User: How does this antibody Fv sit on its target, a putative GTP cyclohydrolase 1 type 2 from Eubacteriales?

Target: MDLSNITQVKLEIYTPAEYIVVLRDSLTALGACKIGSYDHVISWQETKGCWRPLEDSNPFQGEKGSICTGEEVKLEVRCPVGLVSEAQKVIREIHPYEEPVINIIPLINDWFE

Starting design: VH: QVQLQESGPGLVKPSETLSLTCTVSGFSMKKYQLHWVRQAPGKGLEWLGVIYNLKYPYYNTPFTSRLTISVDTSKNQFSLKLSSVTAADTAVYYCARSGFSVFDHWGQGTLVTVSS VL: EIVLTQSPDFQSVTPKEKVTITCRASQSVSSNLHWYQQKPDQSPKLLIKHASTLESGIPSRFSGSGSGTDFTLTINSLEAEDAATYYCQQLYLSPLTFGQGTKLEIK

Predicted starting complex, target first:
Amino acid sequence: MDLSNITQVKLEIYTPAEYIVVLRDSLTALGACKIGSYDHVISWQETKGCWRPLEDSNPFQGEKGSICTGEEVKLEVRCPVGLVSEAQKVIREIHPYEEPVINIIPLINDWFE
Amino acid sequence: QVQLQESGPGLVKPSETLSLTCTVSGFSMKKYQLHWVRQAPGKGLEWLGVIYNLKYPYYNTPFTSRLTISVDTSKNQFSLKLSSVTAADTAVYYCARSGFSVFDHWGQGTLVTVSS
Amino acid sequence: EIVLTQSPDFQSVTPKEKVTITCRASQSVSSNLHWYQQKPDQSPKLLIKHASTLESGIPSRFSGSGSGTDFTLTINSLEAEDAATYYCQQLYLSPLTFGQGTKLEIK
Repeated sequence: MDLSNITQVKLEIYTPAEYIVVLRDSLTALGACKIGSYDHVISWQETKGCWRPLEDSNPFQGEKGSICTGEEVKLEVRCPVGLVSEAQKVIREIHPYEEPVINIIPLINDWFE
Repeated sequence: QVQLQESGPGLVKPSETLSLTCTVSGFSMKKYQLHWVRQAPGKGLEWLGVIYNLKYPYYNTPFTSRLTISVDTSKNQFSLKLSSVTAADTAVYYCARSGFSVFDHWGQGTLVTVSS
Repeated sequence: EIVLTQSPDFQSVTPKEKVTITCRASQSVSSNLHWYQQKPDQSPKLLIKHASTLESGIPSRFSGSGSGTDFTLTINSLEAEDAATYYCQQLYLSPLTFGQGTKLEIK
């Protein structure tokens, strides 16, 4: 797979639901979340997760050494490859977690246009 | 201890800008969402807006053209400015913080009257 | 915007009785629904978070239930100091909204 031909990625962001709208608006202002003649384009799914804060962490929630559980959403956003570095910076500034989960998934949609 | 305290003029003339400051202590403003909420006399609670991570605001729809929320970290303060006020803006104004969508601490509230 | 509708608007109640207040959301808020108590001339005080979790320091006569669109605050064996206005609140999706309030008076 030649990734030099990738122009778009999907961002998967695991976040508390209250952050959906501020993330949508801030990423749209950056130039992400656009599909054709539509902007503010996002989708999300409710999900449950768990994690264990390690001793060197500064957790937003949960106790060090114990497995914590919580409810989040998986937020999905389309983003131009050239904006990914800035998008990650914006997400990390807004996101409440010390180490937010942000997956960057290459899209091959342009190969079929 | 976590504390939030509103301050500012209690009387504002119509068409002018209402300006309030919330002084905080006992927590890091960066870790919480910082809100303004108001309550007209005898009425319910009305959410005005929030600021995330000290620099990403979101304002309730009726206020998007008039409201500014800002932060001064050196003074441990965040502020509200509401322009072009009318008598309908007379209310008790609260600052509050939230975590996980919940308001766990509120200021004591300050009455602002809009009158000539 | 998600509208929260409380019922009743007002209720006059006798001490020791059970009181039930409802909050109905115009669309699902999952469990992101919280309850506050406000006494005259005071700031709101958190009672119940995330539909059913009692806030630390709140008496166990208060409880909450529900998910999705229909939520209930229950005061089991009402006390005189429970005379107040009660609000539900969501921030599942912005804008943050409150219910219109339920005022309880003690006979």

Reply: All structures and outcomes here are computed predictions, untested by experiment. Numbering is sequential along each chain. Binder residues carry HC (heavy chain) or LC (light chain), and unlabelled residues are the target's.

The HC's second binding loop lies against helical residues including Val22, Glu93 and Ile94, while its third reaches Glu18, Phe60 and Gln61. The LC covers Ala17, Ile20 and Val21, plus the strand residues Trp44, Glu46 and Glu71. Each design is made from and compared with the template, the best design so far.

User: What happens with LC Ser30Arg and LC Tyr92Met?

Reply: LC Ser30 grazes Glu46 and Glu71, while LC Tyr92 rests on Ala17 and hydrogen-bonds to Glu46. The design scores far below the template. No reliable pose emerges, so contacts cannot show which substitution is responsible.

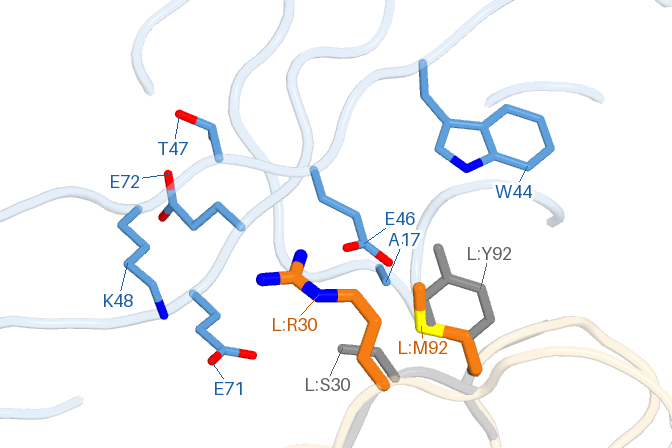
LC Ser30Arg and LC Tyr92Met overlaid on the earlier pose, with old side chains gray, new ones orange and target residues, including Ala17, Glu46 and Glu71, blue. Each close-up shows one of several predicted models, with close polar atoms joined by dashes; the text goes by what most predictions agree on, which may be fewer bonds.

User: What about HC Asn53Ile?

Reply: HC Asn53 touches Glu93 and hydrogen-bonds to its backbone. The predicted effect is strongly negative. The pose is uncertain, but isoleucine, branched close to the backbone, may fit this loop poorly.

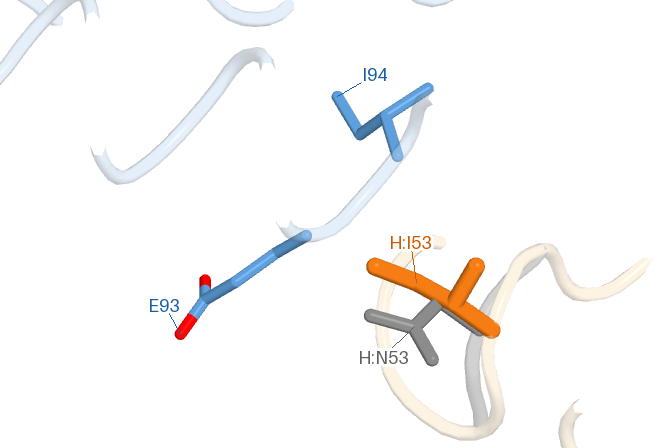
HC Asn53Ile overlaid on the earlier pose near Glu93 and Ile94.

User: And HC Tyr56His with HC Tyr58Pro?

Reply: HC Tyr56 lies against Val22, Glu93 and Ile94, hydrogen-bonding to Glu93, and HC Tyr58 touches Val21. This pair is far inferior by the score. It cannot be placed with confidence; proline may distort the backbone, though histidine could also contribute.

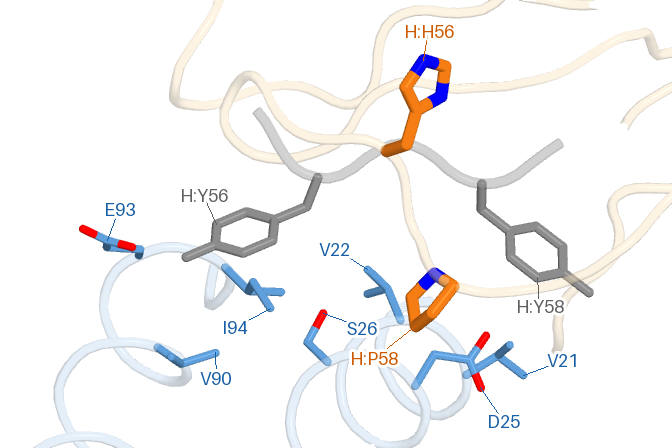
HC Tyr56His and HC Tyr58Pro overlaid on the earlier pose near Val21, Val22 and Glu93.

User: How does HC Tyr56Met fare?

Reply: It replaces the same ring against Val22, Glu93 and Ile94, and scores about level with the template, which stays. Methionine keeps the Val22 and Ile94 contacts, suggesting that hydrophobic packing matters more here than the bond to Glu93.

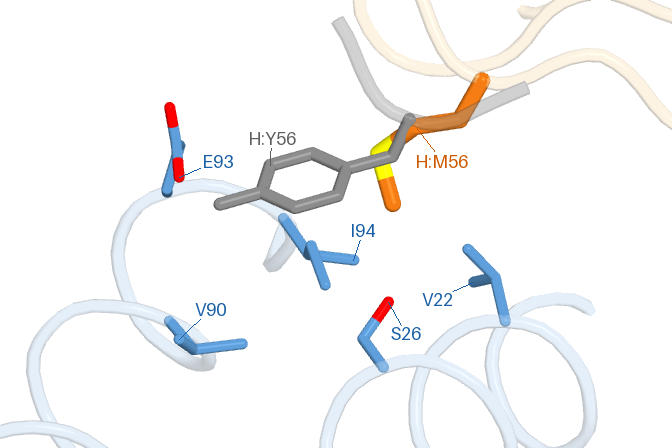
HC Tyr56Met beside Val22, Glu93 and Ile94.

User: What does LC Ser94Leu do?

Reply: LC Ser94 sits against Val21. The design scores far above the template and replaces it. Leucine also meets Val21, and probably covers that nonpolar side chain more fully. Elsewhere, HC Tyr56 gains contact with Ser26, and HC Ser101 loses a hydrogen bond to Glu18.

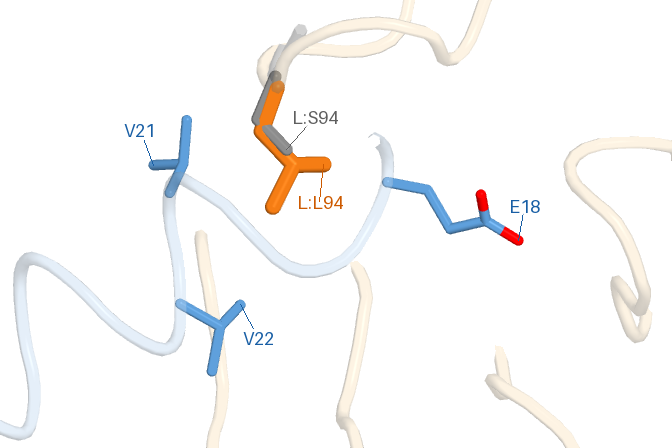
LC Ser94Leu beside Glu18, Val21 and Val22.

User: What about LC Ser30Phe with LC Leu94Met?

Reply: LC Ser30 skims Glu46 and Glu71, and LC Leu94 covers Val21. The pair is expected to hurt greatly. Phenylalanine meets Glu46, methionine retains Val21, and hydrogen bonds appear elsewhere, so the contacts do not readily explain the drop.

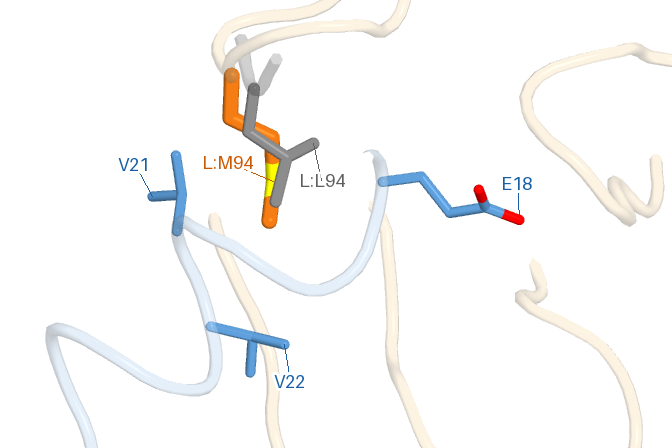
LC Leu94Met beside Glu18, Val21 and Val22.

User: And HC Gln33Pro with HC Tyr58Gln?

Reply: HC Gln33 hydrogen-bonds to Tyr19, and HC Tyr58 leans on Val21. The predicted effect is positive, and both substitutions enter the template. Proline rests against Tyr19, while the new glutamine touches Val22 and hydrogen-bonds to Asp25. Bonds also form from HC Ser98 to Glu18 and LC Tyr92 to Trp44, although some packing on Glu18 and Glu93 goes. Either substitution could supply the benefit.

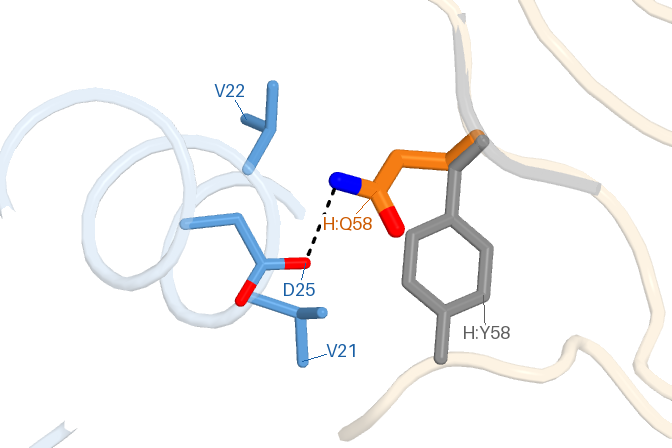
HC Tyr58Gln beside Val21, Val22 and Asp25.

User: What follows from HC Pro33Asp and HC Lys55Gly?

Reply: HC Pro33 touches Tyr19, and HC Lys55 forms a salt bridge with Glu93. The design scores far below the template. Aspartate hydrogen-bonds to Tyr19 but brings negative charge close to Glu18, whose hydrogen bonds rearrange, and glycine gives up the salt bridge. Both changes plausibly suit this acidic surface poorly.

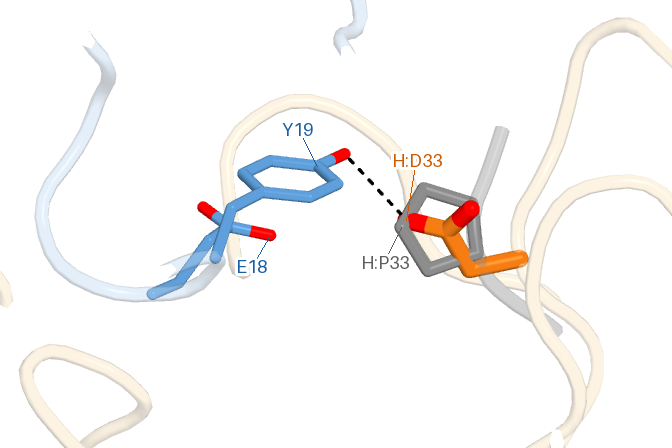
HC Pro33Asp beside Glu18 and Tyr19.

User: How about HC Asn53Arg?

Reply: The asparagine contacts Glu93 and bonds to its backbone. The predicted effect is roughly neutral, leaving the template unchanged. Arginine preserves that bond and reaches Ile94, perhaps offsetting lost contacts of HC Pro33 with Tyr19 and HC Tyr56 with Val90.

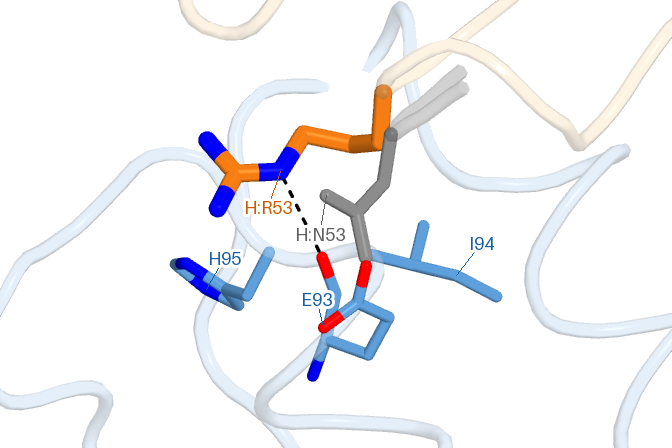
HC Asn53Arg beside Glu93, Ile94 and His95.

User: And HC Tyr56Asp with LC Ser31Asn?

Reply: HC Tyr56 now lies against Ser26, Val90, Glu93 and Ile94 and bonds to Glu93, while LC Ser31 hydrogen-bonds to Glu71. The design is inferior by the score. Aspartate keeps only Ile94, and asparagine merely brushes Glu71. Reduced packing, lost bonds or an acid near Glu93 could each contribute.

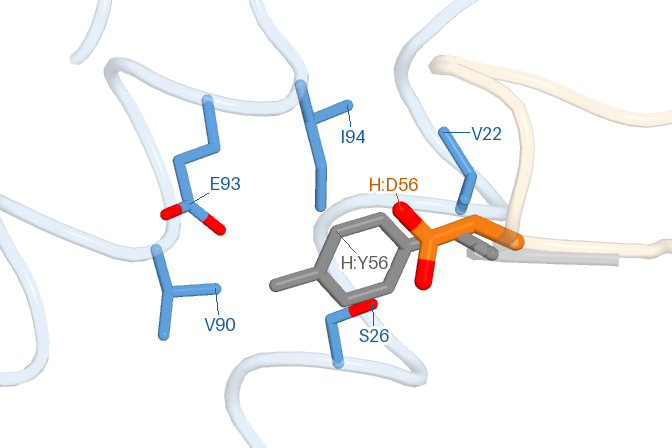
HC Tyr56Asp near Ser26, Val90, Glu93 and Ile94.

User: What does LC Leu94Ser do in this template?

Reply: The leucine covers Val21, and restoring serine is expected to hurt. Serine still touches Val21, but neighbouring LC Leu93 loses Ile20, suggesting that leucine at LC position 94 helps seat the loop on this hydrophobic patch.

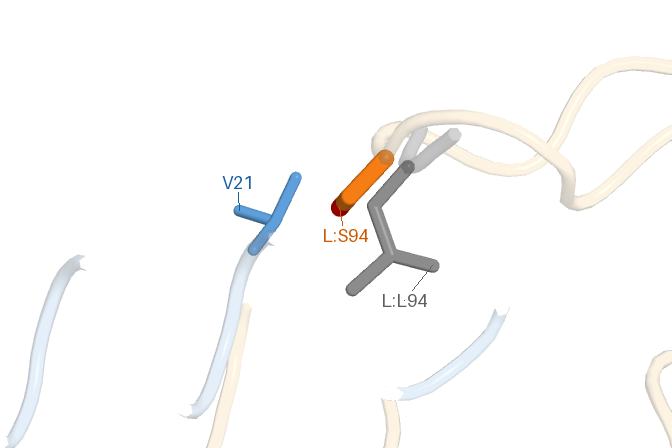
LC Leu94Ser beside Val21.

User: What about HC Asn53Gly with HC Ser101Gly?

Reply: HC Asn53 bonds to the backbone of Glu93, and HC Ser101 uses its own backbone to bond to Glu18. The design is superior by the score and becomes the template. HC Gly53 hardly reaches Glu93, while HC Gly101 keeps the Glu18 bond. The contacts do not explain the gain; either glycine might ease loop strain.

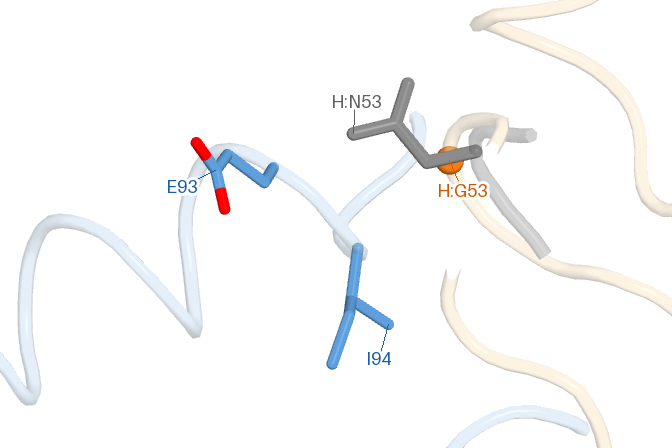
HC Asn53Gly beside Glu93 and Ile94.

User: And HC Gly53Arg with HC Gly101Arg?

Reply: The first glycine grazes Glu93, and the second bonds to Glu18. The predicted effect is negative. HC Arg53 bonds to the Glu93 backbone and touches Ile94, and HC Arg101 keeps the Glu18 bond. However, the HC Lys55 salt bridge disappears, as does some packing on Tyr19 and Phe60, so the added bulk may displace neighbours.

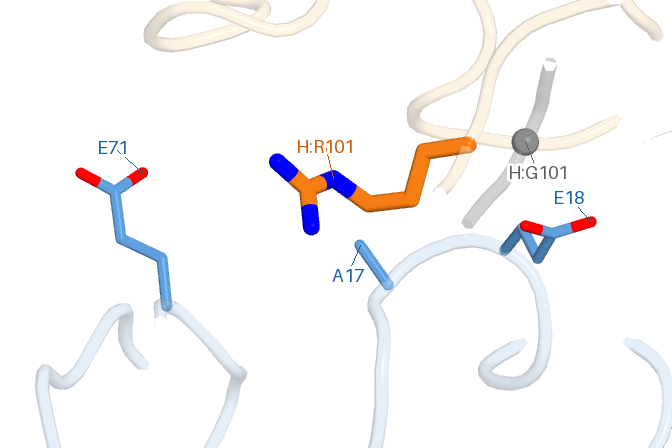
HC Gly101Arg near Ala17, Glu18 and Glu71.

User: How do HC Tyr52Val and LC Tyr92Asn fare?

Reply: HC Tyr52 lies on Tyr19 and Val22 and bonds to the Glu18 backbone. LC Tyr92 touches Ala17 and bonds to Trp44 and Glu46. The design scores below the template. Valine contacts Tyr19, Val22 and Ile94, but asparagine only skims Ala17 and Ile20. Losing both tyrosines' hydrogen bonds is a likely cost.

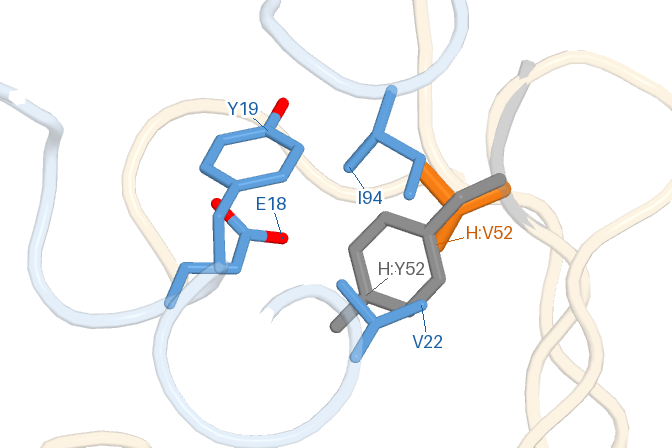
HC Tyr52Val near Glu18, Tyr19, Val22 and Ile94.

User: What happens with HC Tyr56Lys?

Reply: The tyrosine spans Ser26, Val90, Glu93 and Ile94. This substitution is expected to hurt greatly. Lysine finds no lasting contact, and HC Lys55 loses its salt bridge to Glu93. Positive charge apparently cannot replace packing here, even beside an acid.

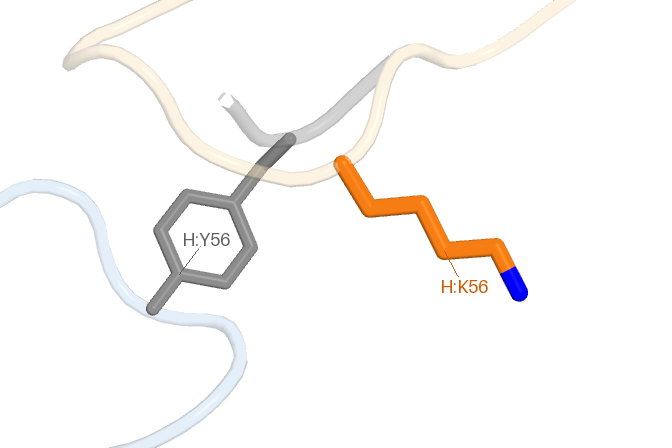
HC Tyr56Lys with the old binder overlaid on the new pose and no target residue near enough to draw.

User: And LC Leu94Gly?

Reply: This removes the side chain covering Val21, and the result is inferior by the score. Glycine scarcely meets Val21, and LC Leu93 again loses Ile20. A new bond from HC Lys30 to the Arg92 backbone seems insufficient to compensate.

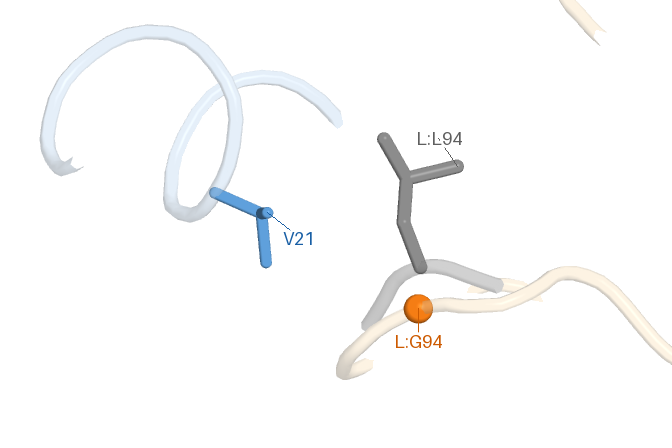
LC Leu94Gly beside Val21.

User: What about HC Lys55His with HC Tyr56Thr?

Reply: HC Lys55 pairs with Glu93, and HC Tyr56 contacts Ser26, Val90, Glu93 and Ile94. The design scores below the template. Histidine has no stable partner, and threonine reaches just Val22 and Ile94. Releasing Glu93 and shrinking the packing surface may both matter.

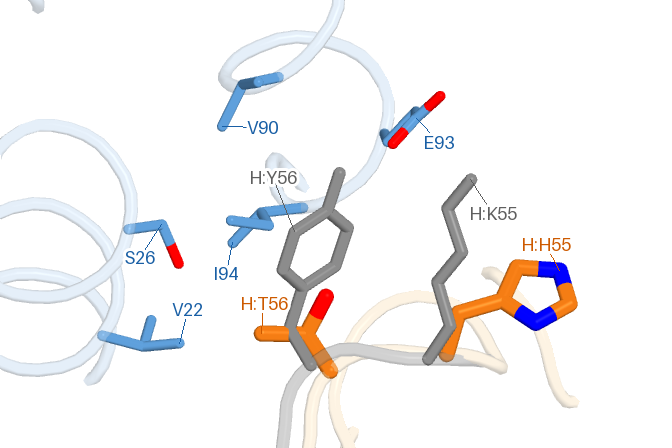
HC Lys55His and HC Tyr56Thr near Val22, Glu93 and Ile94.

User: Which design is best overall?

Reply: The one carrying LC Ser94Leu, HC Gln33Pro, HC Tyr58Gln, HC Asn53Gly and HC Ser101Gly. It scores far above the start, with a confidently predicted interface.

Its sequence: VH: QVQLQESGPGLVKPSETLSLTCTVSGFSMKKYPLHWVRQAPGKGLEWLGVIYGLKYPQYNTPFTSRLTISVDTSKNQFSLKLSSVTAADTAVYYCARSGFGVFDHWGQGTLVTVSS VL: EIVLTQSPDFQSVTPKEKVTITCRASQSVSSNLHWYQQKPDQSPKLLIKHASTLESGIPSRFSGSGSGTDFTLTINSLEAEDAATYYCQQLYLLPLTFGQGTKLEIK

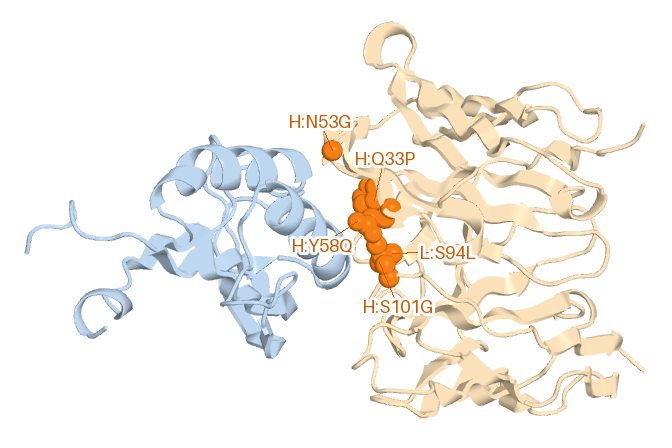
The final complex, with the target pale blue, the binder pale orange and side chains differing from the start as orange spheres.

User: What does this target want from a binder?

Reply: The predictions favor hydrophobic cover on its helices, with polar partners for the surrounding acids. The clearest preferences are leucine at LC position 94 over Val21 and a large uncharged side chain at HC position 56 against Ile94, where methionine matches tyrosine in the starting design.

Evidence from paired substitutions is less direct. It favors keeping HC Lys55 for Glu93, HC Tyr52 for the Glu18 backbone, and LC Tyr92 for Trp44 and Glu46. It also supports HC Pro33 on Tyr19 together with HC Gln58 at Asp25, and glycines together at HC positions 53 and 101. HC Phe100 covers Pro16, Phe60 and Gln61, but no design tests it.

The predictions disfavor serine or glycine at LC position 94, isoleucine at HC position 53 and lysine at HC position 56. More tentatively, they argue against new acids near Glu18 or Glu93 and bulky side chains at LC position 30.